Interviewer: How does a nanobody grip a site that combines an exposed strand edge, greasy side chains and a positively charged helix? The target is a DUF6898 domain-containing protein from Roseospira.

Its sequence is: MTTTSGAQRREILFEFAYQGSVVRVSAIDPYTNTEVSMVGDPRLTEASLKAAALRKLKYVLRRDGKLP

The starting nanobody, numbered sequentially along its chain, is: QVQLQESGGGLVQAGGSLRLSCAASERTFSPKVMGWFRQGPGKEREFAAAIFWSGGSTYYADSVKGRFTISRDNDKNTVYLQMNSLKPDDTAVYYCAADTRGYISTDDSGDSAEYWGQGTQVTVSS

This is the structural model for those sequences.
Amino acid sequence: MTTTSGAQRREILFEFAYQGSVVRVSAIDPYTNTEVSMVGDPRLTEASLKAAALRKLKYVLRRDGKLP
Amino acid sequence: QVQLQESGGGLVQAGGSLRLSCAASERTFSPKVMGWFRQGPGKEREFAAAIFWSGGSTYYADSVKGRFTISRDNDKNTVYLQMNSLKPDDTAVYYCAADTRGYISTDDSGDSAEYWGQGTQVTVSS
């Protein structure tokens, strides 16, 4: 899965794994090898889960000094 | 303003059991997920367990699966963590967390949920 936010610099990868009645979502920045993960209600849309995971990833990248 | 209050921490021998409780201060608080995180000495805070209000689904970190059981009391917005077969590596400050959006981070950091408790110390001696 590719986001176009920040085009030309990097692609953020997303993974979804439905595990019974929860969904596990990961967002990965391959440029920094940073990965965040969450679990959510599988009735949430993938768009909302991606947005949540991306916000967490951005937080972690900023905390670690890996965002401009 | 919602506050989460943990209780039930303490000192316990390896192999023993302990039950943590966490209650939300506001009756109108309507979380969609509550859970527990822990931070051991010199370690990053890590996810332990979560329970979802819709359907009561649970999710556990591999390190506690089979030993810890999360449960809830819908009437009080209260979540419990039954911790069995405790090991010294389970020594940590345990934090209650809640989220009204229906997701919770399973990695580290302080931006893993909307609401946090102050923490309760669990110490497991060998």
């Amino acid at each position: 899965m590719t986001t176009t936010s920040g085009a030309q610099r990097r692609e953020i990868l997303f993974e979804f794994a439905y595990q019974g009645s929860v969904v596990r979502v990961s967002a990965i920045d391959p440029y920094t090898n940073t990965e965040v993960s969450m679990v959510g209600d599988p009735r949430l849309t993938e768009a909302s889960l991606k947005a949540a995971a991306l916000r967490k990833l951005k937080y972690v990248l900023r905390r670690d000094g890996k965002l401009p | 303003q919602v506050q989460l209050q943990e209780s039930g921490g303490g000192l316990v021998q390896a192999g023993g059991s302990l039950r943590l409780s966490c209650a939300a201060s506001e009756r109108t608080f309507s979380p969609k997920v509550m859970g527990w995180f822990r931070q051991g000495p010199g370690k990053e805070r890590e996810f332990a367990a979560a329970i979802f209000w819709s359907g009561g689904s649970t999710y556990y970190a591999d390190s506690v699966k089979g030993r810890f059981t999360i449960s809830r009391d819908n009437d009080k917005n209260t979540v419990y963590l039954q911790m069995n077969s405790l090991k010294p590596d389970d020594t940590a400050v345990y934090y209650c967390a809640a989220d009204t959006r229906g997701y919770i981070s399973t990695d580290d950091s302080g931006d893993s949920a909307e609401y946090w408790g102050q923490g309760t110390q669990v110490t497991v001696s060998s």

Designer: It has to satisfy backbone groups while covering nonpolar surface. Initially, CDR3 pairs with the target's S37, V39 and D41 and reaches helix residues A52, R55 and K56, while CDR2 meets target S21, V22, R24 and R43. All structures and binding changes here are computed, not measured. Each step is compared with the baseline, the best design so far.

Interviewer: What does F52L/G102A do to affinity?

Designer: Nothing meaningful is predicted, so the baseline stays. The binder's smaller L52 still touches target G40 and D41 but gives up V22 and V39. Binder A102 keeps glycine's backbone hydrogen bond to D41, suggesting room for a methyl group.

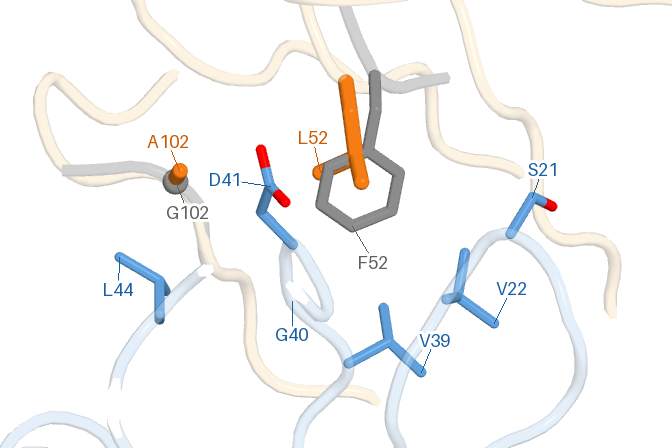
F52L/G102A near target V22, V39 and D41, with old side chains gray, new ones orange and target residues blue. These views use one predicted model apiece and draw its polar contacts as dashes; the text follows the consensus of the predictions, so the two can differ.

Interviewer: True or false: F52T/D107Q binds less tightly than the baseline.

Designer: True, by a wide predicted margin, with no reliable pose. Threonine offers little of the surface that binder F52 lays against the target's valines, and glutamine cannot reproduce binder D107's salt bridge to target K56. Either could matter.

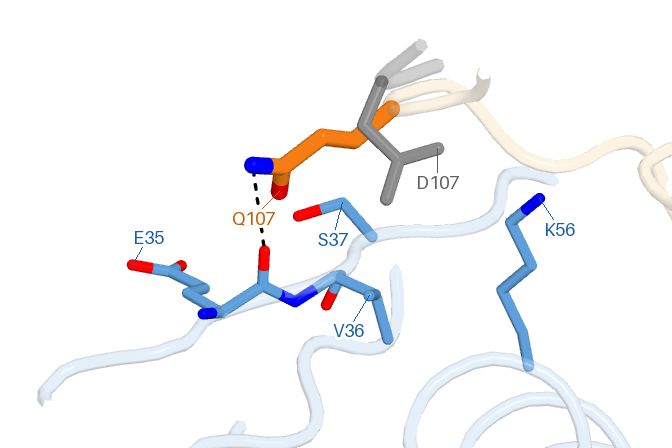
D107Q beside target V36, S37 and K56.

Interviewer: Does S105P/T106Y retain less affinity?

Designer: Yes, far less is predicted, and its placement is uncertain. Binder S105 only grazes the target, but neighboring T106 hydrogen-bonds to target S37 through backbone and side chain. Proline may distort that pairing, or tyrosine may crowd it.

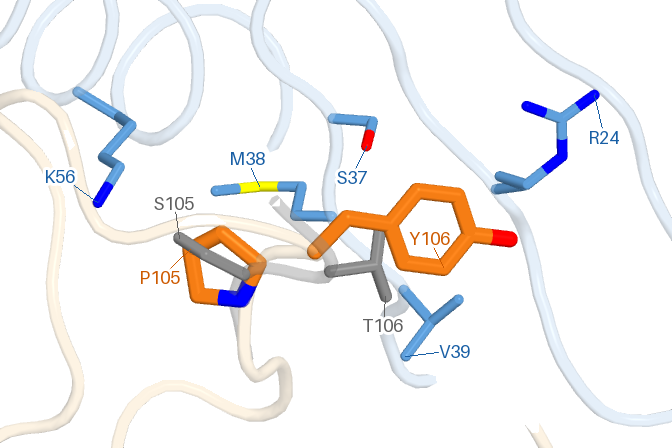
S105P/T106Y laid onto the earlier pose, near target S37, M38 and V39.

Interviewer: Is S54T/Y103S a gain-of-affinity change?

Designer: No, predicted affinity drops sharply, leaving no dependable pose. In the baseline, binder S54 hydrogen-bonds to target R43, while Y103 covers target M38 and A52 and bonds to R55. Serine is probably too short for that double job, though T54 may contribute to the drop.

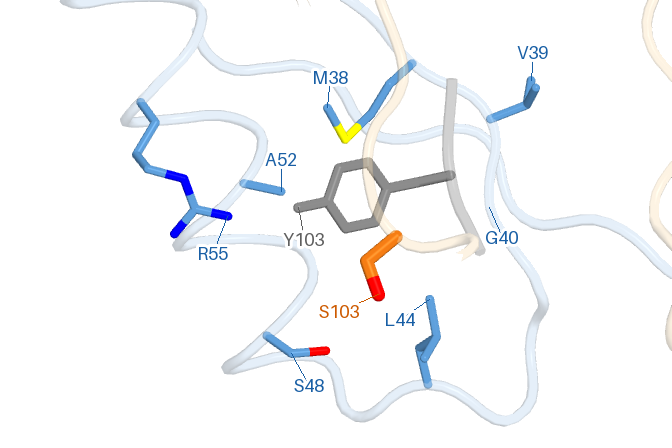
Y103S laid onto the earlier pose, near target M38, A52 and R55.

Interviewer: Estimate whether S105Y/T106I improves, impairs or maintains binding.

Designer: It likely improves it greatly, and both substitutions enter the baseline. Binder Y105 now lies against target M38, A52 and K56 and hydrogen-bonds to A52's backbone. Binder I106 loses threonine's side-chain bonds but keeps the backbone bond to target S37, resting on S37, M38 and V39. The added nonpolar contact plausibly outweighs those losses, along with binder S112's lost bond to K56.

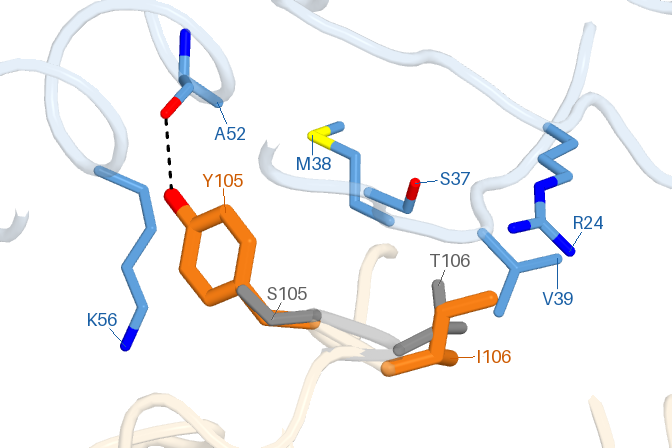
S105Y/T106I among target S37, M38, V39, A52 and K56.

Interviewer: How does F52Y/I106Q affect affinity?

Designer: It lowers predicted affinity steeply, and no convincing pose emerges. Both substitutions put polar groups where the binder touches target V39. Burying a hydroxyl or amide without a partner is costly, which may explain it.

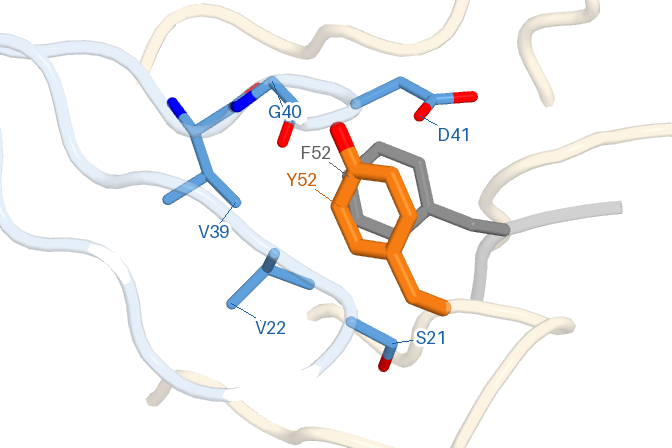
F52Y near target V22, V39 and G40.

Interviewer: True or false: G102V/D107Q weakens binding.

Designer: True, severely so in the prediction, with no settled pose. Branched valine may not fit where binder G102 bonds to target D41. Binder D107 now merely touches target V36, so a lost salt bridge is an unlikely explanation.

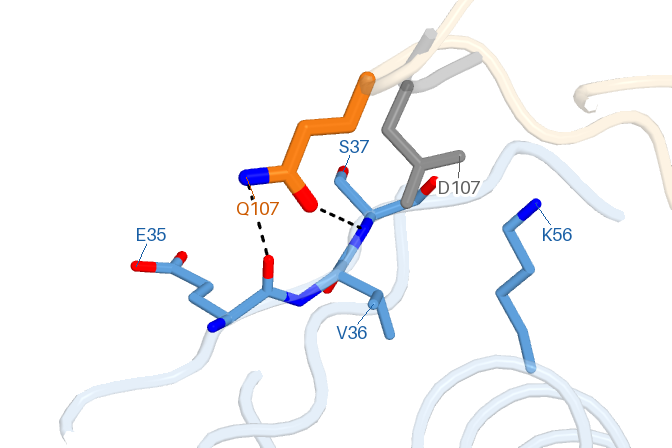
D107Q near target E35, V36 and S37.

Interviewer: Does Y103F/Y105S hold less affinity than the baseline?

Designer: Yes, much less is expected, and the pose moves. Binder F103 still covers target M38 and A52 but has no hydroxyl for R55. Binder S105 gives up tyrosine's packing and its bond to A52. Both changes loosen the modelled hold on the helix.

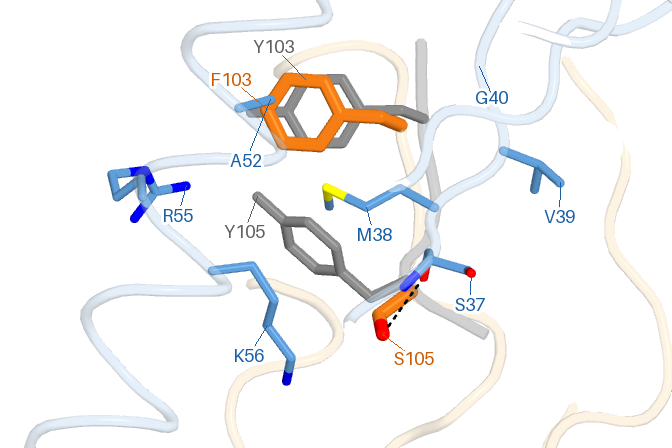
Y103F/Y105S facing target M38, A52, R55 and K56.

Interviewer: Does D107Y/S112F gain affinity?

Designer: No, predicted affinity is clearly reduced. Binder Y107 trades contact with target V36 for packing and a backbone bond at S37. Binder F112 leans on the target's K56 and Y59, where serine only brushed K56. These added contacts don't explain the decline.

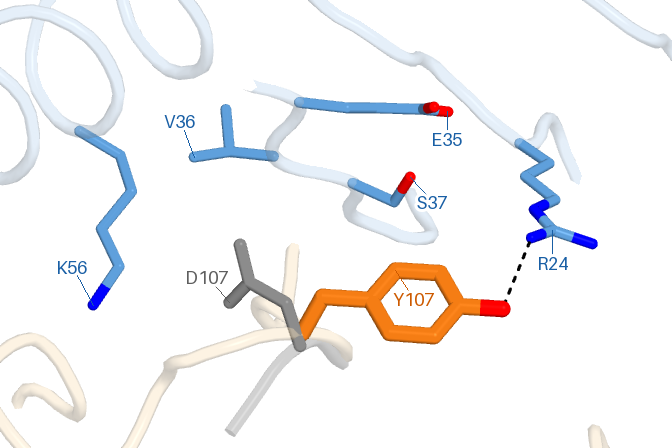
D107Y beside target V36 and S37.

Interviewer: What is your estimate for R101T/I106Y?

Designer: It likely impairs binding badly, and the pose is unresolved. Removing binder R101 should ease repulsion from target R55, so suspicion falls on tyrosine crowding the strand where I106 sits. Y106 fares poorly in an earlier pair too, but never appears alone.

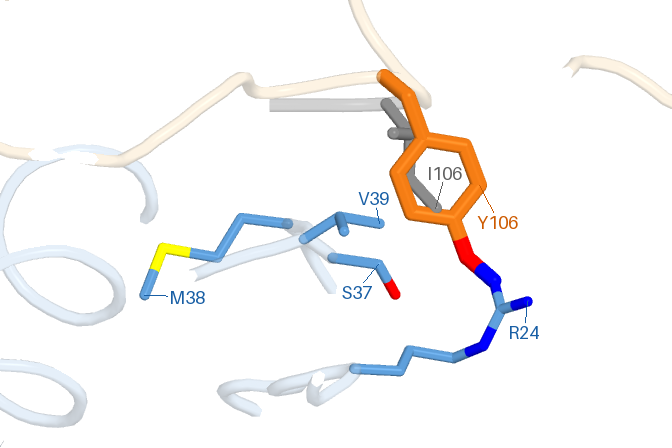
I106Y near target R24, S37, M38 and V39.

Interviewer: What does D107S/S109V do to affinity?

Designer: It plainly raises predicted affinity, and both substitutions join the baseline. Binder S107 hydrogen-bonds to target S37's backbone, extending the strand pairing. Binder V109 loses serine's bonds to target K56 and R63, but binder D108 gains a backbone bond to K56 and contact with V60, and I106 reaches target R24. The loop seems to seat better, though neither substitution can claim sole credit.

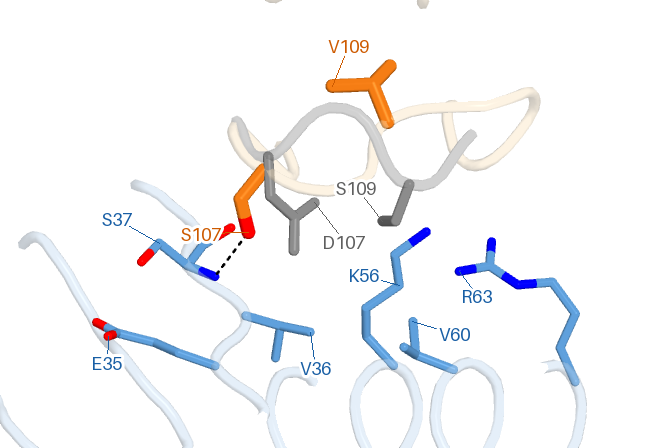
D107S/S109V near target S37, K56, V60 and R63.

Interviewer: True or false: Y103M/Y105E binds less tightly.

Designer: True, far less tightly as modelled. Binder M103 adds contact with target L44 and L49 but loses the R55 bond. Binder E105 forms a salt bridge with target K56 while abandoning M38 and A52. The backbone bonds from binder S107 and D108 also go, so charge pairing seems poor compensation for the rings.

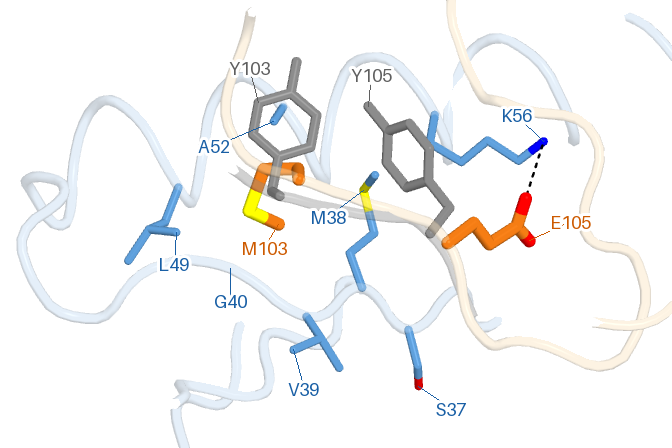
Y103M/Y105E among target M38, L49, A52 and K56.

Interviewer: Does S57N/I104R retain less affinity?

Designer: Yes, predicted affinity collapses, without a trustworthy pose. Binder S57 makes close hydrogen bonds with target S21, which asparagine may disturb. Binder I104 pairs with target V39's backbone, and arginine there brings positive charge toward an already basic helix.

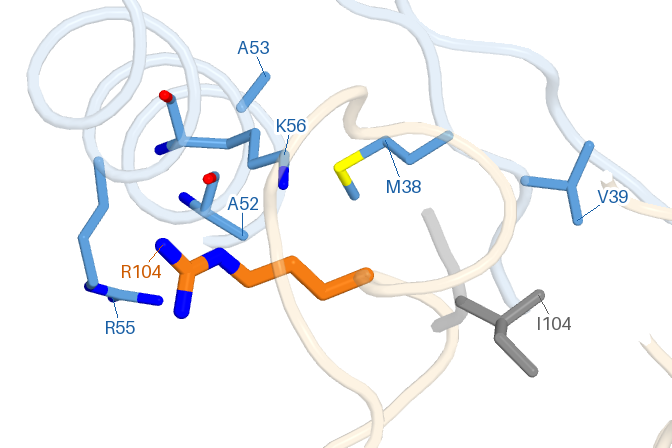
I104R laid onto the earlier pose, near target V39, R55 and K56.

Interviewer: Is G102K/I106S a gain in affinity?

Designer: No, it is a large predicted loss. The binder shifts, and neither new residue keeps steady target contact, so the backbone bonds to target D41 and S37 disappear. Lysine may be too bulky for the glycine's place, and serine too small to cover target M38 and V39.

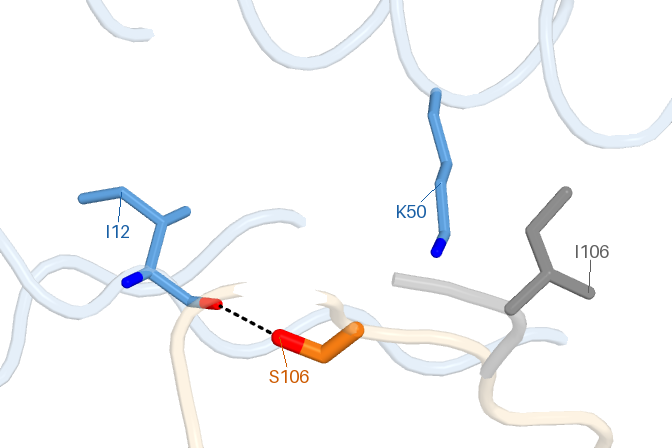
I106S with the old binder laid onto the new pose, showing target I12 and K50.

Interviewer: Would Y59N/Y103F improve, impair or maintain binding?

Designer: It likely impairs it heavily. The binder's Y59 bonds to target R24 and rests on V39, whereas asparagine hardly reaches either. Binder F103 again keeps its packing but loses the bond to target R55. Both hydroxyl-to-arginine links vanish together, so their separate worth is unknown.

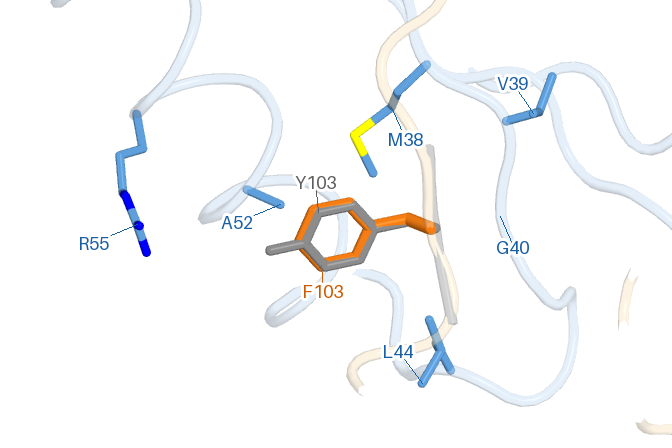
Y103F near target M38, A52 and R55.

Interviewer: What happens to affinity with I104V/S107P?

Designer: Predicted affinity falls a long way. Binder V104 preserves the backbone bond to target V39, but P107, lacking an amide hydrogen, no longer pairs with S37. Binder D108 also loses target K56, V60 and its salt bridge to R63. That pattern points toward the proline.

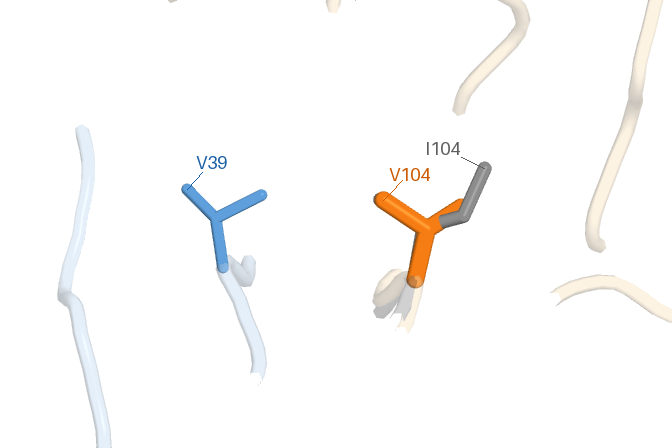
I104V beside target V39.

Interviewer: True or false: Y59S/I104N is the weaker binder.

Designer: True, much weaker by prediction, with no clear pose. Serine probably cannot span target R24 and V39 as binder Y59 does. Asparagine could in principle keep binder I104's backbone bond, so any harm there may involve the loop's shape.

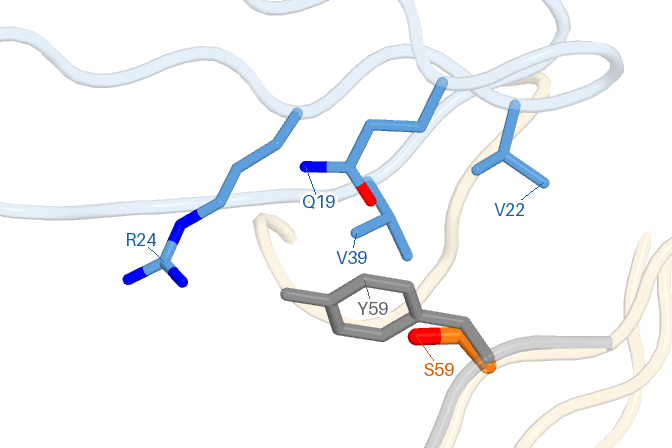
Y59S laid onto the earlier pose, near target V22, R24 and V39.

Interviewer: Does S57Q/Y105L keep less affinity?

Designer: Yes, far less is predicted. Binder Q57 touches target S21 without serine's hydrogen bonds. Binder L105 still meets target M38 and K56 but loses both packing and bonding at A52. Nonpolar contact alone appears insufficient across these two positions.

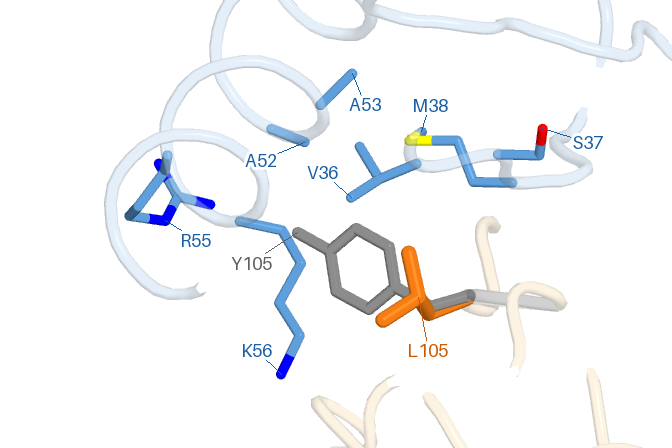
Y105L among target M38, A52 and K56.

Interviewer: Which design comes out best overall?

Designer: The one carrying S105Y/T106I/D107S/S109V, predicted to bind far better than the start, with a confidently modelled interface.

Its sequence is: QVQLQESGGGLVQAGGSLRLSCAASERTFSPKVMGWFRQGPGKEREFAAAIFWSGGSTYYADSVKGRFTISRDNDKNTVYLQMNSLKPDDTAVYYCAADTRGYIYISDVGDSAEYWGQGTQVTVSS

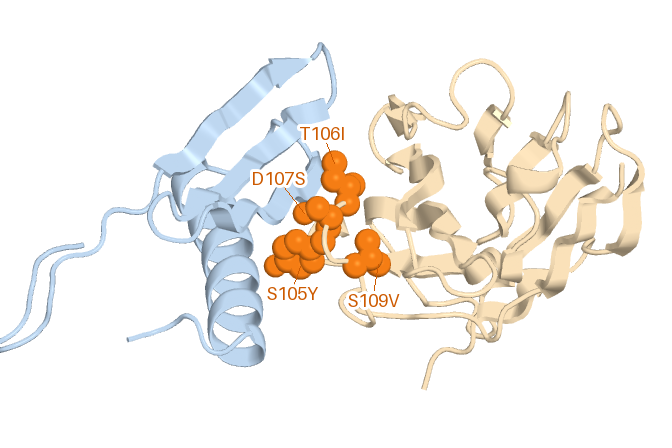
The final complex, target pale blue and binder pale orange, with side chains changed from the start as orange spheres.

Interviewer: So what does this target want from a binder?

Designer: The predictions favor a CDR3 whose backbone pairs with target D41, V39 and S37 through binder positions 102, 104, 106 and 107. That suggests a tiny residue at 102, isoleucine at 104 and 106, and serine at 107. Tyrosines at 103 and 105 cover target M38 and A52 while hydrogen-bonding to the helix, and binder D108 meets target K56 and R63. In CDR2, they favor a nonpolar residue at 52, serine at 57 for target S21, and tyrosine at 59 for target R24 and V39.

They disfavor proline in the pairing stretch, bulk at 102, tyrosine, glutamine or serine at 106, and replacing either CDR3 tyrosine. Because every substitution comes with a partner, these single-position preferences remain inferences.